Side-chain preferences of a minibinder against a Fibrobacter redox-active protein

The target is a redox-active protein of the C_GCAxxG_C_C family from Fibrobacter, or possibly one domain of it.

Target sequence: MAEKISEISKKFHADKRGNCAMSVAYGYARATGKSEAEAVEAAEMFRAFGGGKAPNGACGALYAAKMMQPDHADAIEDFFKRGAQNFTKCAEIRPNKVIPCNRCVELAGEALDFLNQ

The site is largely helical. Target Met45, Phe46, Tyr63, Met67 and Met68 form a mostly nonpolar surface, extended by Phe49, Pro55 and Pro70 in loops, while Glu38, Glu41 and Glu44 make an acidic stretch. The binder has 92 residues and meets this site with its first two helices.

Starting binder sequence: QNNEPISLAKFAARLAESVQEKYGDDPEMERAFQQFHRAVIRMMMNGIPATERDLVRMARRLGRKHGFSKKTTDLLEAEIRKNHAEVAREQQ

Backbone model:
Amino acid sequence: MAEKISEISKKFHADKRGNCAMSVAYGYARATGKSEAEAVEAAEMFRAFGGGKAPNGACGALYAAKMMQPDHADAIEDFFKRGAQNFTKCAEIRPNKVIPCNRCVELAGEALDFLNQ
Amino acid sequence: QNNEPISLAKFAARLAESVQEKYGDDPEMERAFQQFHRAVIRMMMNGIPATERDLVRMARRLGRKHGFSKKTTDLLEAEIRKNHAEVAREQQ
Repeated sequence: MAEKISEISKKFHADKRGNCAMSVAYGYARATGKSEAEAVEAAEMFRAFGGGKAPNGACGALYAAKMMQPDHADAIEDFFKRGAQNFTKCAEIRPNKVIPCNRCVELAGEALDFLNQ
Repeated sequence: QNNEPISLAKFAARLAESVQEKYGDDPEMERAFQQFHRAVIRMMMNGIPATERDLVRMARRLGRKHGFSKKTTDLLEAEIRKNHAEVAREQQ
């Protein structure tokens, strides 16, 4: 049984190994067959995008998911919106307590899992 | 003498931080960096090594493809060279 991107990403984040964007990149890399070392390298590319620093203030988890599968970016965003009360930005999600950060990671990973069926 | 290519992950992370600090309010620069970052992600995920020259050439191609101004492309190239040199120095 292949592990899901969402589960790997959520655990990485819950283990405090990195921010939301790093977590999604790591989970995607591991679930698609990259080694631990390769997945850590993928995560490092996204270190700068935690804490609402992704372009347009986007959720870092959502940003990373879209960058990993850019041909499907709109579908990933639509999926994320359905689970995040139509919000995509950290400045909207956090103050309104829409969902916690760990759930944002899981949700972005679920969007990628849906595409990989 | 060090002939090893630099870590693309460290390079990309440093470049992202530098562009955010210096050009965070410049939408064209942000778009240019996003296109470049996407290309570097693809290279790293596919195990494709890149020299400084490769990275600069890629930024120039993306500038032409997406119609970025010469000023924007030149600024991105300068940041690429600076951050590449810094990572290379750290790997000594």

The structures and every effect on binding described here are computed, with no experiment behind them. Each candidate is made from the working design, the best so far, and compared with it.

We begin with Gln34→His in binder helix 2, where the glutamine rests against target Pro55. The modelled interaction is essentially unchanged, so glutamine stays. Histidine lies against target Tyr63 and Met67 instead, while some packing further along the helix disappears, and these changes may cancel.

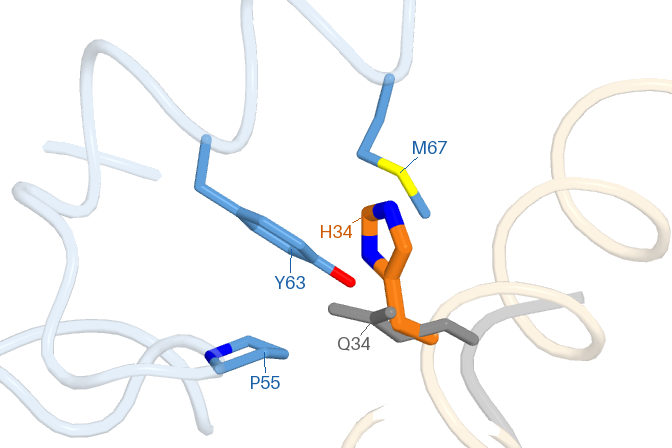
Gln34→His, with the old side chain in gray, the new one in orange, and target Pro55, Tyr63 and Met67 in blue. Each close-up shows one of several predicted models, with close polar atoms joined by dashes; the description keeps to bonds found in a majority of the models.

Glu17→Ser shortens a residue in binder helix 1 that only grazes target Ala48. Predicted binding holds level, and the mutation is set aside. Serine makes the same marginal contact, which suggests that the glutamate contributes little here.

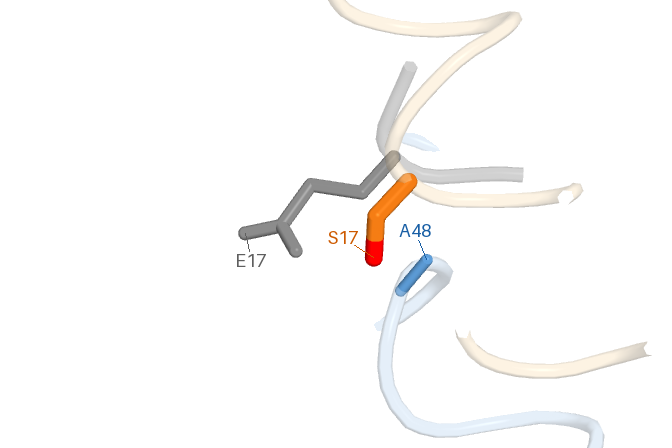
Glu17→Ser beside target Ala48.

Ala16→Leu/Glu17→Ala changes that glutamate together with its neighbour, an alanine that sits against target Phe49. The pair gives a predicted loss and is dropped. Leucine reaches target Ala48 as well as Phe49, and the new alanine has no lasting contact. Elsewhere, binder Ala9 picks up target Glu44, but binder Ala12 and Glu30 leave target Met45 and Pro55, respectively. The bulkier leucine may displace the binder, although the two mutations are not separated here.

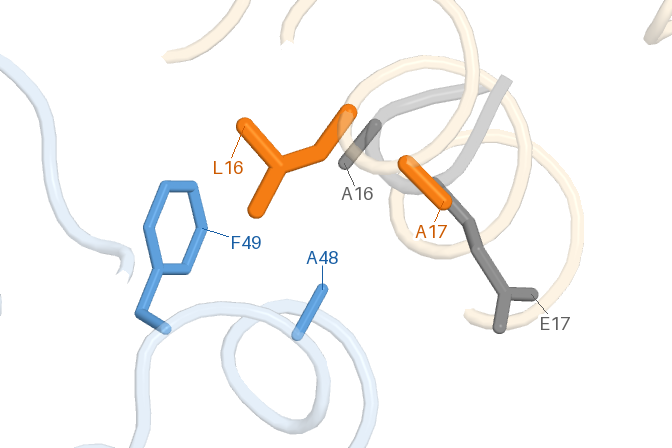
Ala16→Leu/Glu17→Ala with target Ala48 and Phe49.

Ala16→Asp puts a carboxylate on the methyl group that meets target Phe49. The modelled interaction gets much weaker, and alanine remains. No reliable binding arrangement emerges, so there are no new contacts to inspect. A likely difficulty is the cost of stripping water from a charged group to fit it against an aromatic ring.

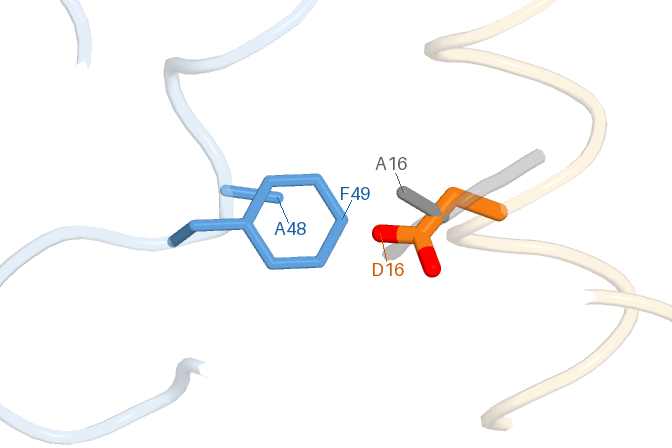
Ala16→Asp near target Ala48 and Phe49.

Back in binder helix 2, Arg38→Ile replaces an arginine lying across target Met67 and Pro70. This brings a predicted gain and becomes the working design. Isoleucine keeps both partners, and binder His37 adds packing against target Met45, though binder Glu30 and Gln34 let go of target Pro55. A compact hydrocarbon probably suits methionine and proline better than a long, flexible, charged side chain does.

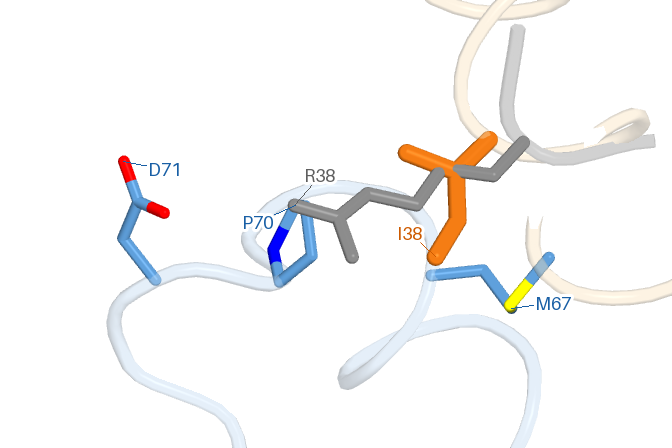
Arg38→Ile with target Met67, Pro70 and Asp71.

Gln20→Glu/Val40→Tyr alters both contact helices. Binder Gln20 hydrogen-bonds to the backbone of target Ala48 and Lys53 and touches Phe49, while binder Val40 meets target Met45. The predicted loss is large, and neither mutation is kept. The binder cannot be placed with confidence. Glutamate cannot donate hydrogen bonds as the amide does, and tyrosine may be too big for the valine's space, so either or both could be responsible.

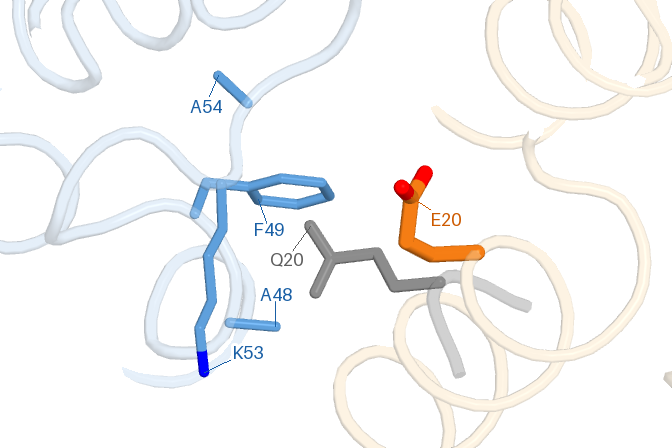
Gln20→Glu among target Ala48, Phe49, Lys53 and Ala54.

Glu17→Arg reverses the charge of the binder residue that brushes target Ala48. There is no appreciable change in predicted binding, and glutamate is retained. Arginine also only skims Ala48. With acidic, small polar and basic side chains faring alike, this position seems to lie outside the part of the interface that matters.

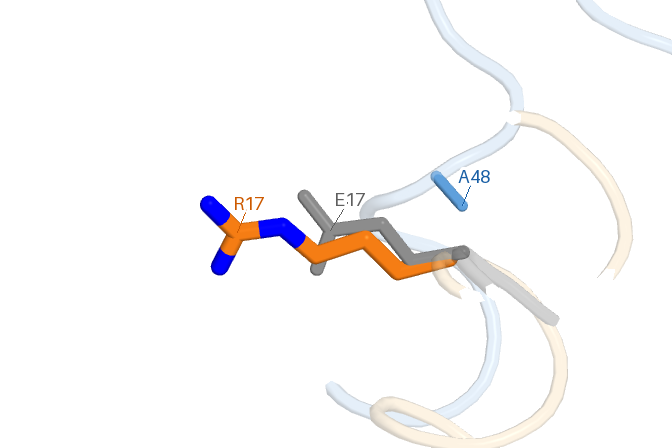
Glu17→Arg next to target Ala48.

Gln34→Asp revisits a binder glutamine that, in the present working design, makes only glancing contact with target Tyr63 and Met67. The modelled interaction gets stronger, and aspartate is carried forward. It packs against both residues and hydrogen-bonds to Tyr63. Binder Glu30 also regains target Pro55, while binder His37 loses target Phe49. The short carboxylate appears well placed to accept a bond from the tyrosine hydroxyl, a bond seen with neither glutamine nor histidine.

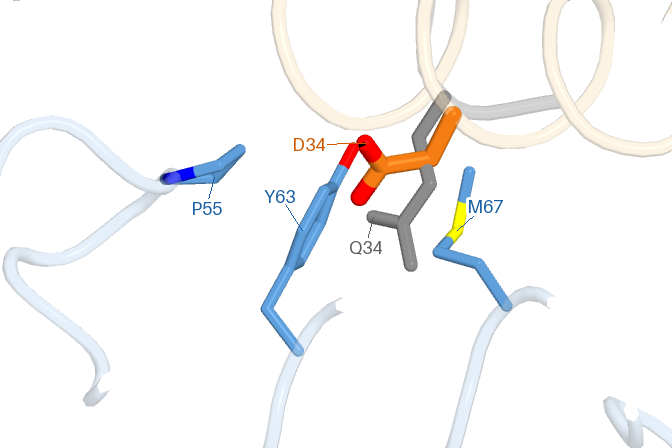
Gln34→Asp with target Pro55, Tyr63 and Met67.

Glu77→Ile lies in binder helix 4, where the glutamate has no persistent contact with the target. Predicted binding stays about the same, and the working design stands. Isoleucine finds no partner either, as one would expect this far from the site. Binder His37 loses its contact with target Phe46, apparently at little cost.

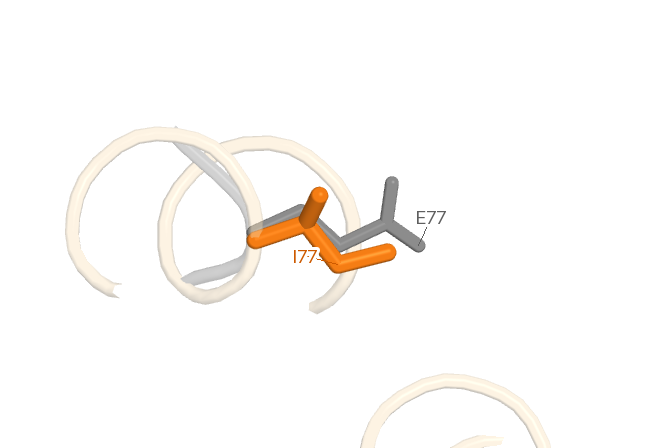
Glu77→Ile, with no target residue near enough to show.

Asp34→Ile exchanges the binder's hydrogen-bond partner for target Tyr63, which also touches target Met67, for a branched hydrocarbon. A large predicted loss follows, so aspartate stays. Isoleucine settles against target Pro55 and Met67. Binder His37 takes over the bond to Tyr63 and regains target Phe49, but gives up packing on target Met45 and Met67. The aspartate may therefore serve twice, satisfying the hydroxyl and leaving the histidine free to cover the methionines.

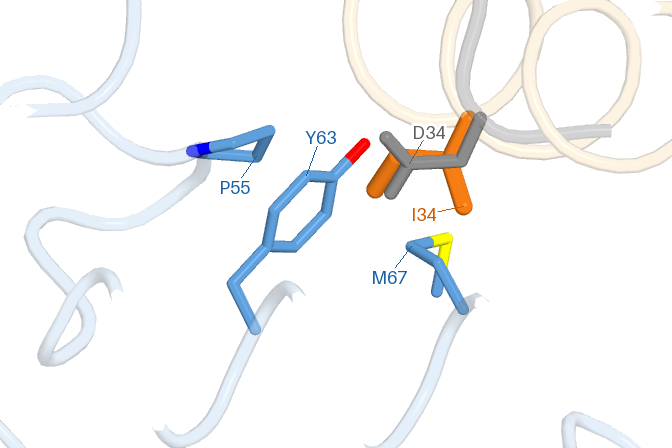
Asp34→Ile beside target Pro55, Tyr63 and Met67.

Toward the end of binder helix 2, Met44→Phe replaces a methionine resting on target Glu41, Ala42 and Met45. The result is a predicted gain, and phenylalanine joins the working design. The ring keeps those partners and extends to target Glu38, although binder Val40 slips off target Met45. Glutamates have nonpolar stems, and a broad, rigid ring plausibly covers this stretch of helix better than a flexible chain.

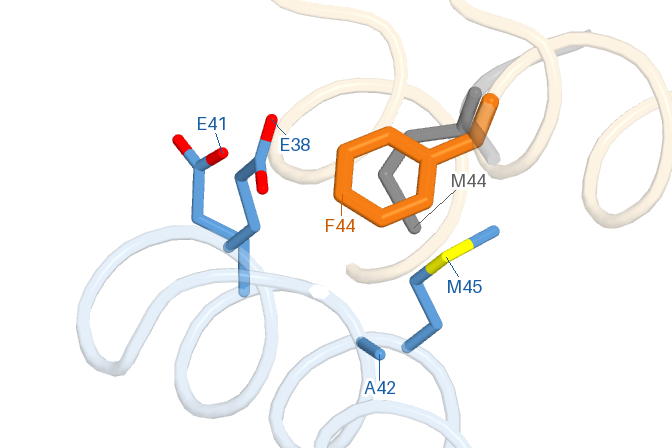
Met44→Phe against target Glu38, Glu41, Ala42 and Met45.

Ala16→Val adds two methyl groups to the binder residue facing target Phe49. The modelled interaction becomes far weaker, and the mutation is discarded. Valine touches target Ala48 and Phe49, but binder Gln20 loses its packing on target Lys53, and binder Glu30 parts from target Pro55. Every candidate with a larger residue here has fared worse, which points to a tight space. Valine's modest helix propensity may add to the cost.

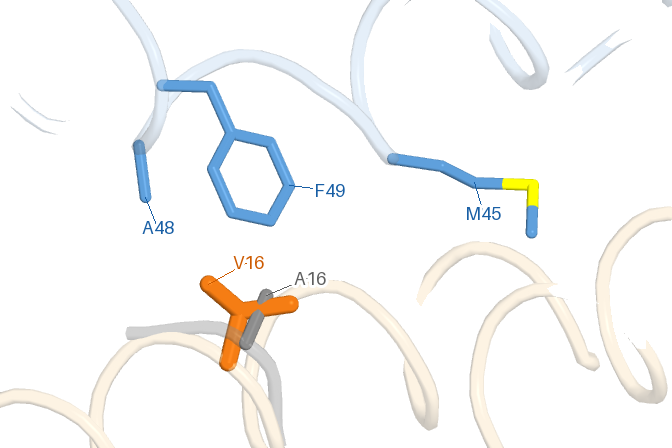
Ala16→Val with target Met45, Ala48 and Phe49.

Phe33→Met changes the ring in binder helix 2 that also leans on target Phe49. This candidate shows a predicted loss and is not taken up. Methionine makes no stable contact with the target, though binder His37 now touches Phe49. Being hydrophobic seems insufficient here, perhaps because a flexible chain cannot reproduce the fit between two rings.

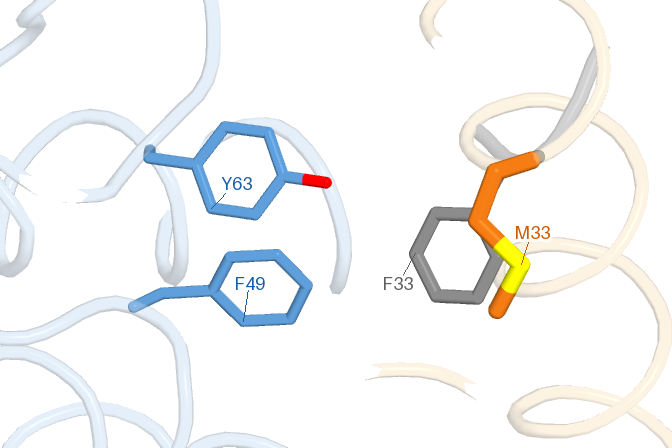
Phe33→Met near target Phe49 and Tyr63.

Met45→Lys concerns the binder's own Met45, which nestles against target Tyr28, Ala29 and Lys34 and hydrogen-bonds to that lysine through its backbone. The modelled interaction weakens sharply, so methionine is kept. The new lysine preserves the backbone bond and adds one to the backbone of target Met68, but the packing is gone. The extra bond probably cannot repay the loss of nonpolar contact and the placement of a charge in this recess.

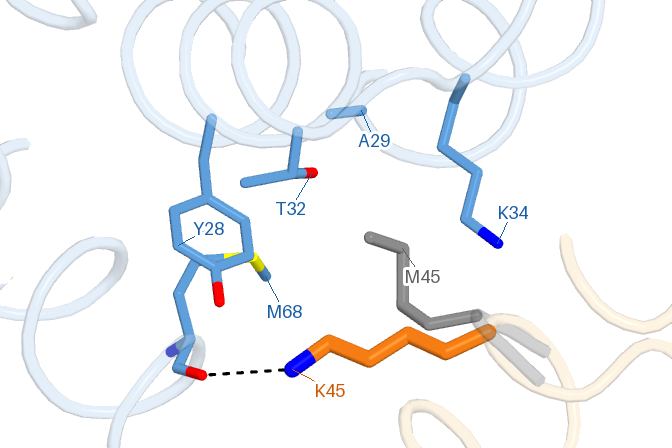
Binder Met45→Lys among target Tyr28, Ala29, Thr32, Lys34 and Met68.

Phe33→Gly removes the binder side chain that lies against target Phe49. Here the predicted loss is large, and phenylalanine again stays. Glycine has no steady partner, and binder His37 once more contacts Phe49 without making up the difference. The greater penalty than with methionine could reflect both an empty space and a less stable helix.

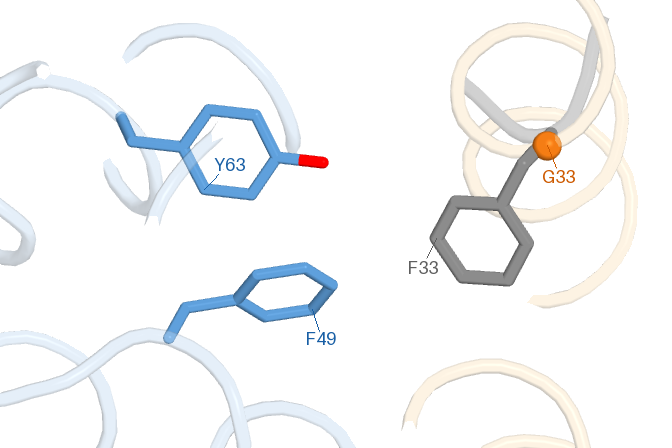
Phe33→Gly with target Phe49 and Tyr63.

Ala9→Ile/Ile38→Phe enlarges two binder residues, the alanine in helix 1 touching target Glu41 and Met45, and the isoleucine touching target Met67 and Pro70. The modelled interaction is much weaker, and the pair is left behind. There is no dependable model of the complex to examine. Crowding is plausible at either position, but the effect cannot be assigned to one of them.

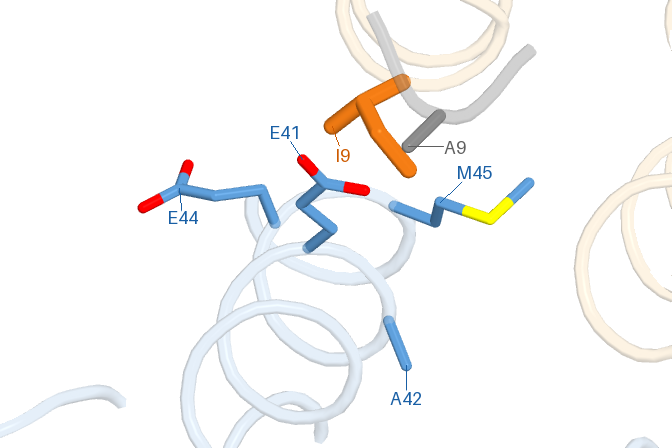
Ala9→Ile beside target Glu41, Ala42, Glu44 and Met45.

Gln20→Leu/Met45→Phe replaces the binder glutamine bonded to the backbone of target Ala48 and Lys53, along with the methionine on target Tyr28, Ala29 and Lys34. Predicted binding is about even, and the working design is unchanged. Leucine forfeits the hydrogen bonds and rests on target Ala48 and Phe49. Phenylalanine keeps the methionine's contacts and adds target Met68. Both mutations may be tolerated, or a gain from one may hide a loss from the other.

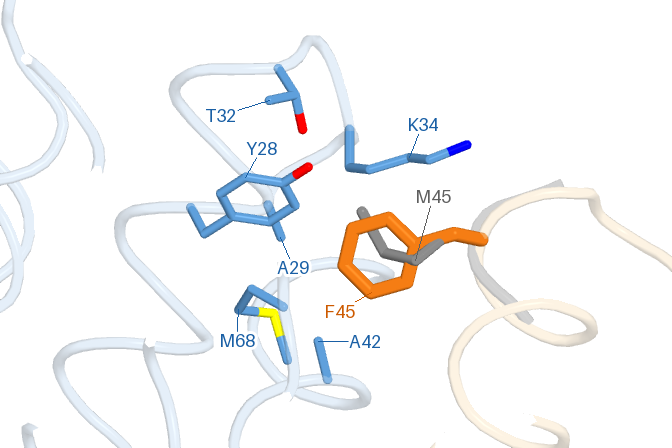
Binder Met45→Phe among target Tyr28, Ala29, Thr32, Lys34, Ala42 and Met68.

Ala13→Lys/Glu30→Met changes an alanine in binder helix 1 that scarcely reaches target Glu44 and Met45, and a glutamate in helix 2 that lies on target Pro55. Together they give a predicted gain, and both are kept. Lysine packs against Glu44 and forms a salt bridge with it, despite the like charge of target Arg47 nearby, while methionine stays on Pro55. Binder Gln20 loses its bonds to the target backbone and gains contact with target Phe49. The benefit could come from the charge pair, from a less polar partner for the proline, or from both.

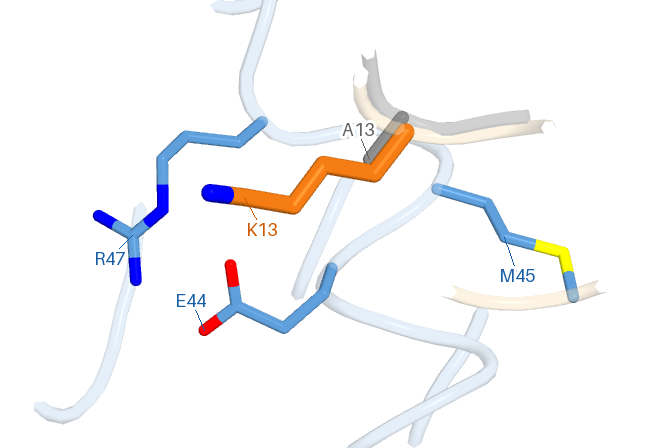
Ala13→Lys with target Glu44, Met45 and Arg47.

The best design overall carries Ala13→Lys/Glu30→Met/Gln34→Asp/Arg38→Ile/Met44→Phe. It shows a large predicted gain over the start, and its interface is modelled with confidence.

Final binder sequence: QNNEPISLAKFAKRLAESVQEKYGDDPEMMRAFDQFHIAVIRMFMNGIPATERDLVRMARRLGRKHGFSKKTTDLLEAEIRKNHAEVAREQQ

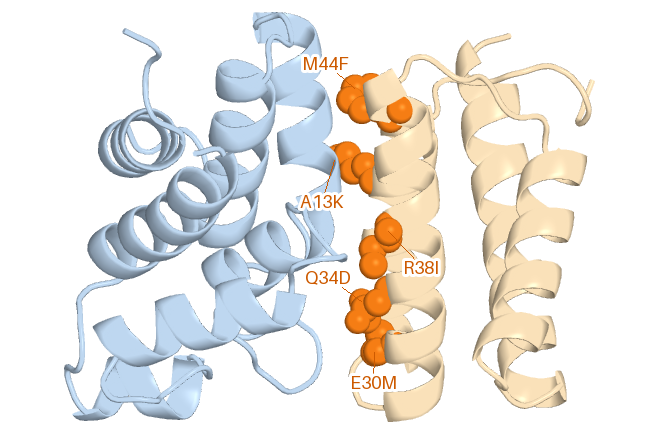
The final complex, with the target in pale blue, the binder in pale orange and the side chains that differ from the start as orange spheres.

Against this target, the predictions favor a mostly nonpolar face on binder helix 2. That means an aromatic ring at position 33 for target Phe49, isoleucine at 38 for target Met67 and Pro70, phenylalanine at 44 for the target helix from Glu38 to Met45, and methionine, or possibly phenylalanine, at 45 for target Tyr28 and Ala29. Binder His37 and Ile41 sit in the middle of this face, though neither was varied. The clearest polar preference is aspartate at binder position 34, bonded to target Tyr63. Lysine at binder 13 and methionine at 30 are favored as a pair, facing target Glu44 and Pro55.

The predictions also favor keeping alanine at binder position 16, while positions 17 and 77 seem to matter little. They argue against bulk or charge at 16, removing the ring at 33, trading the aspartate at 34 for a hydrocarbon, and lysine at 45. Enlarging binder positions 9 and 38 together, or combining glutamate at 20 with tyrosine at 40, is likewise expected to weaken binding greatly.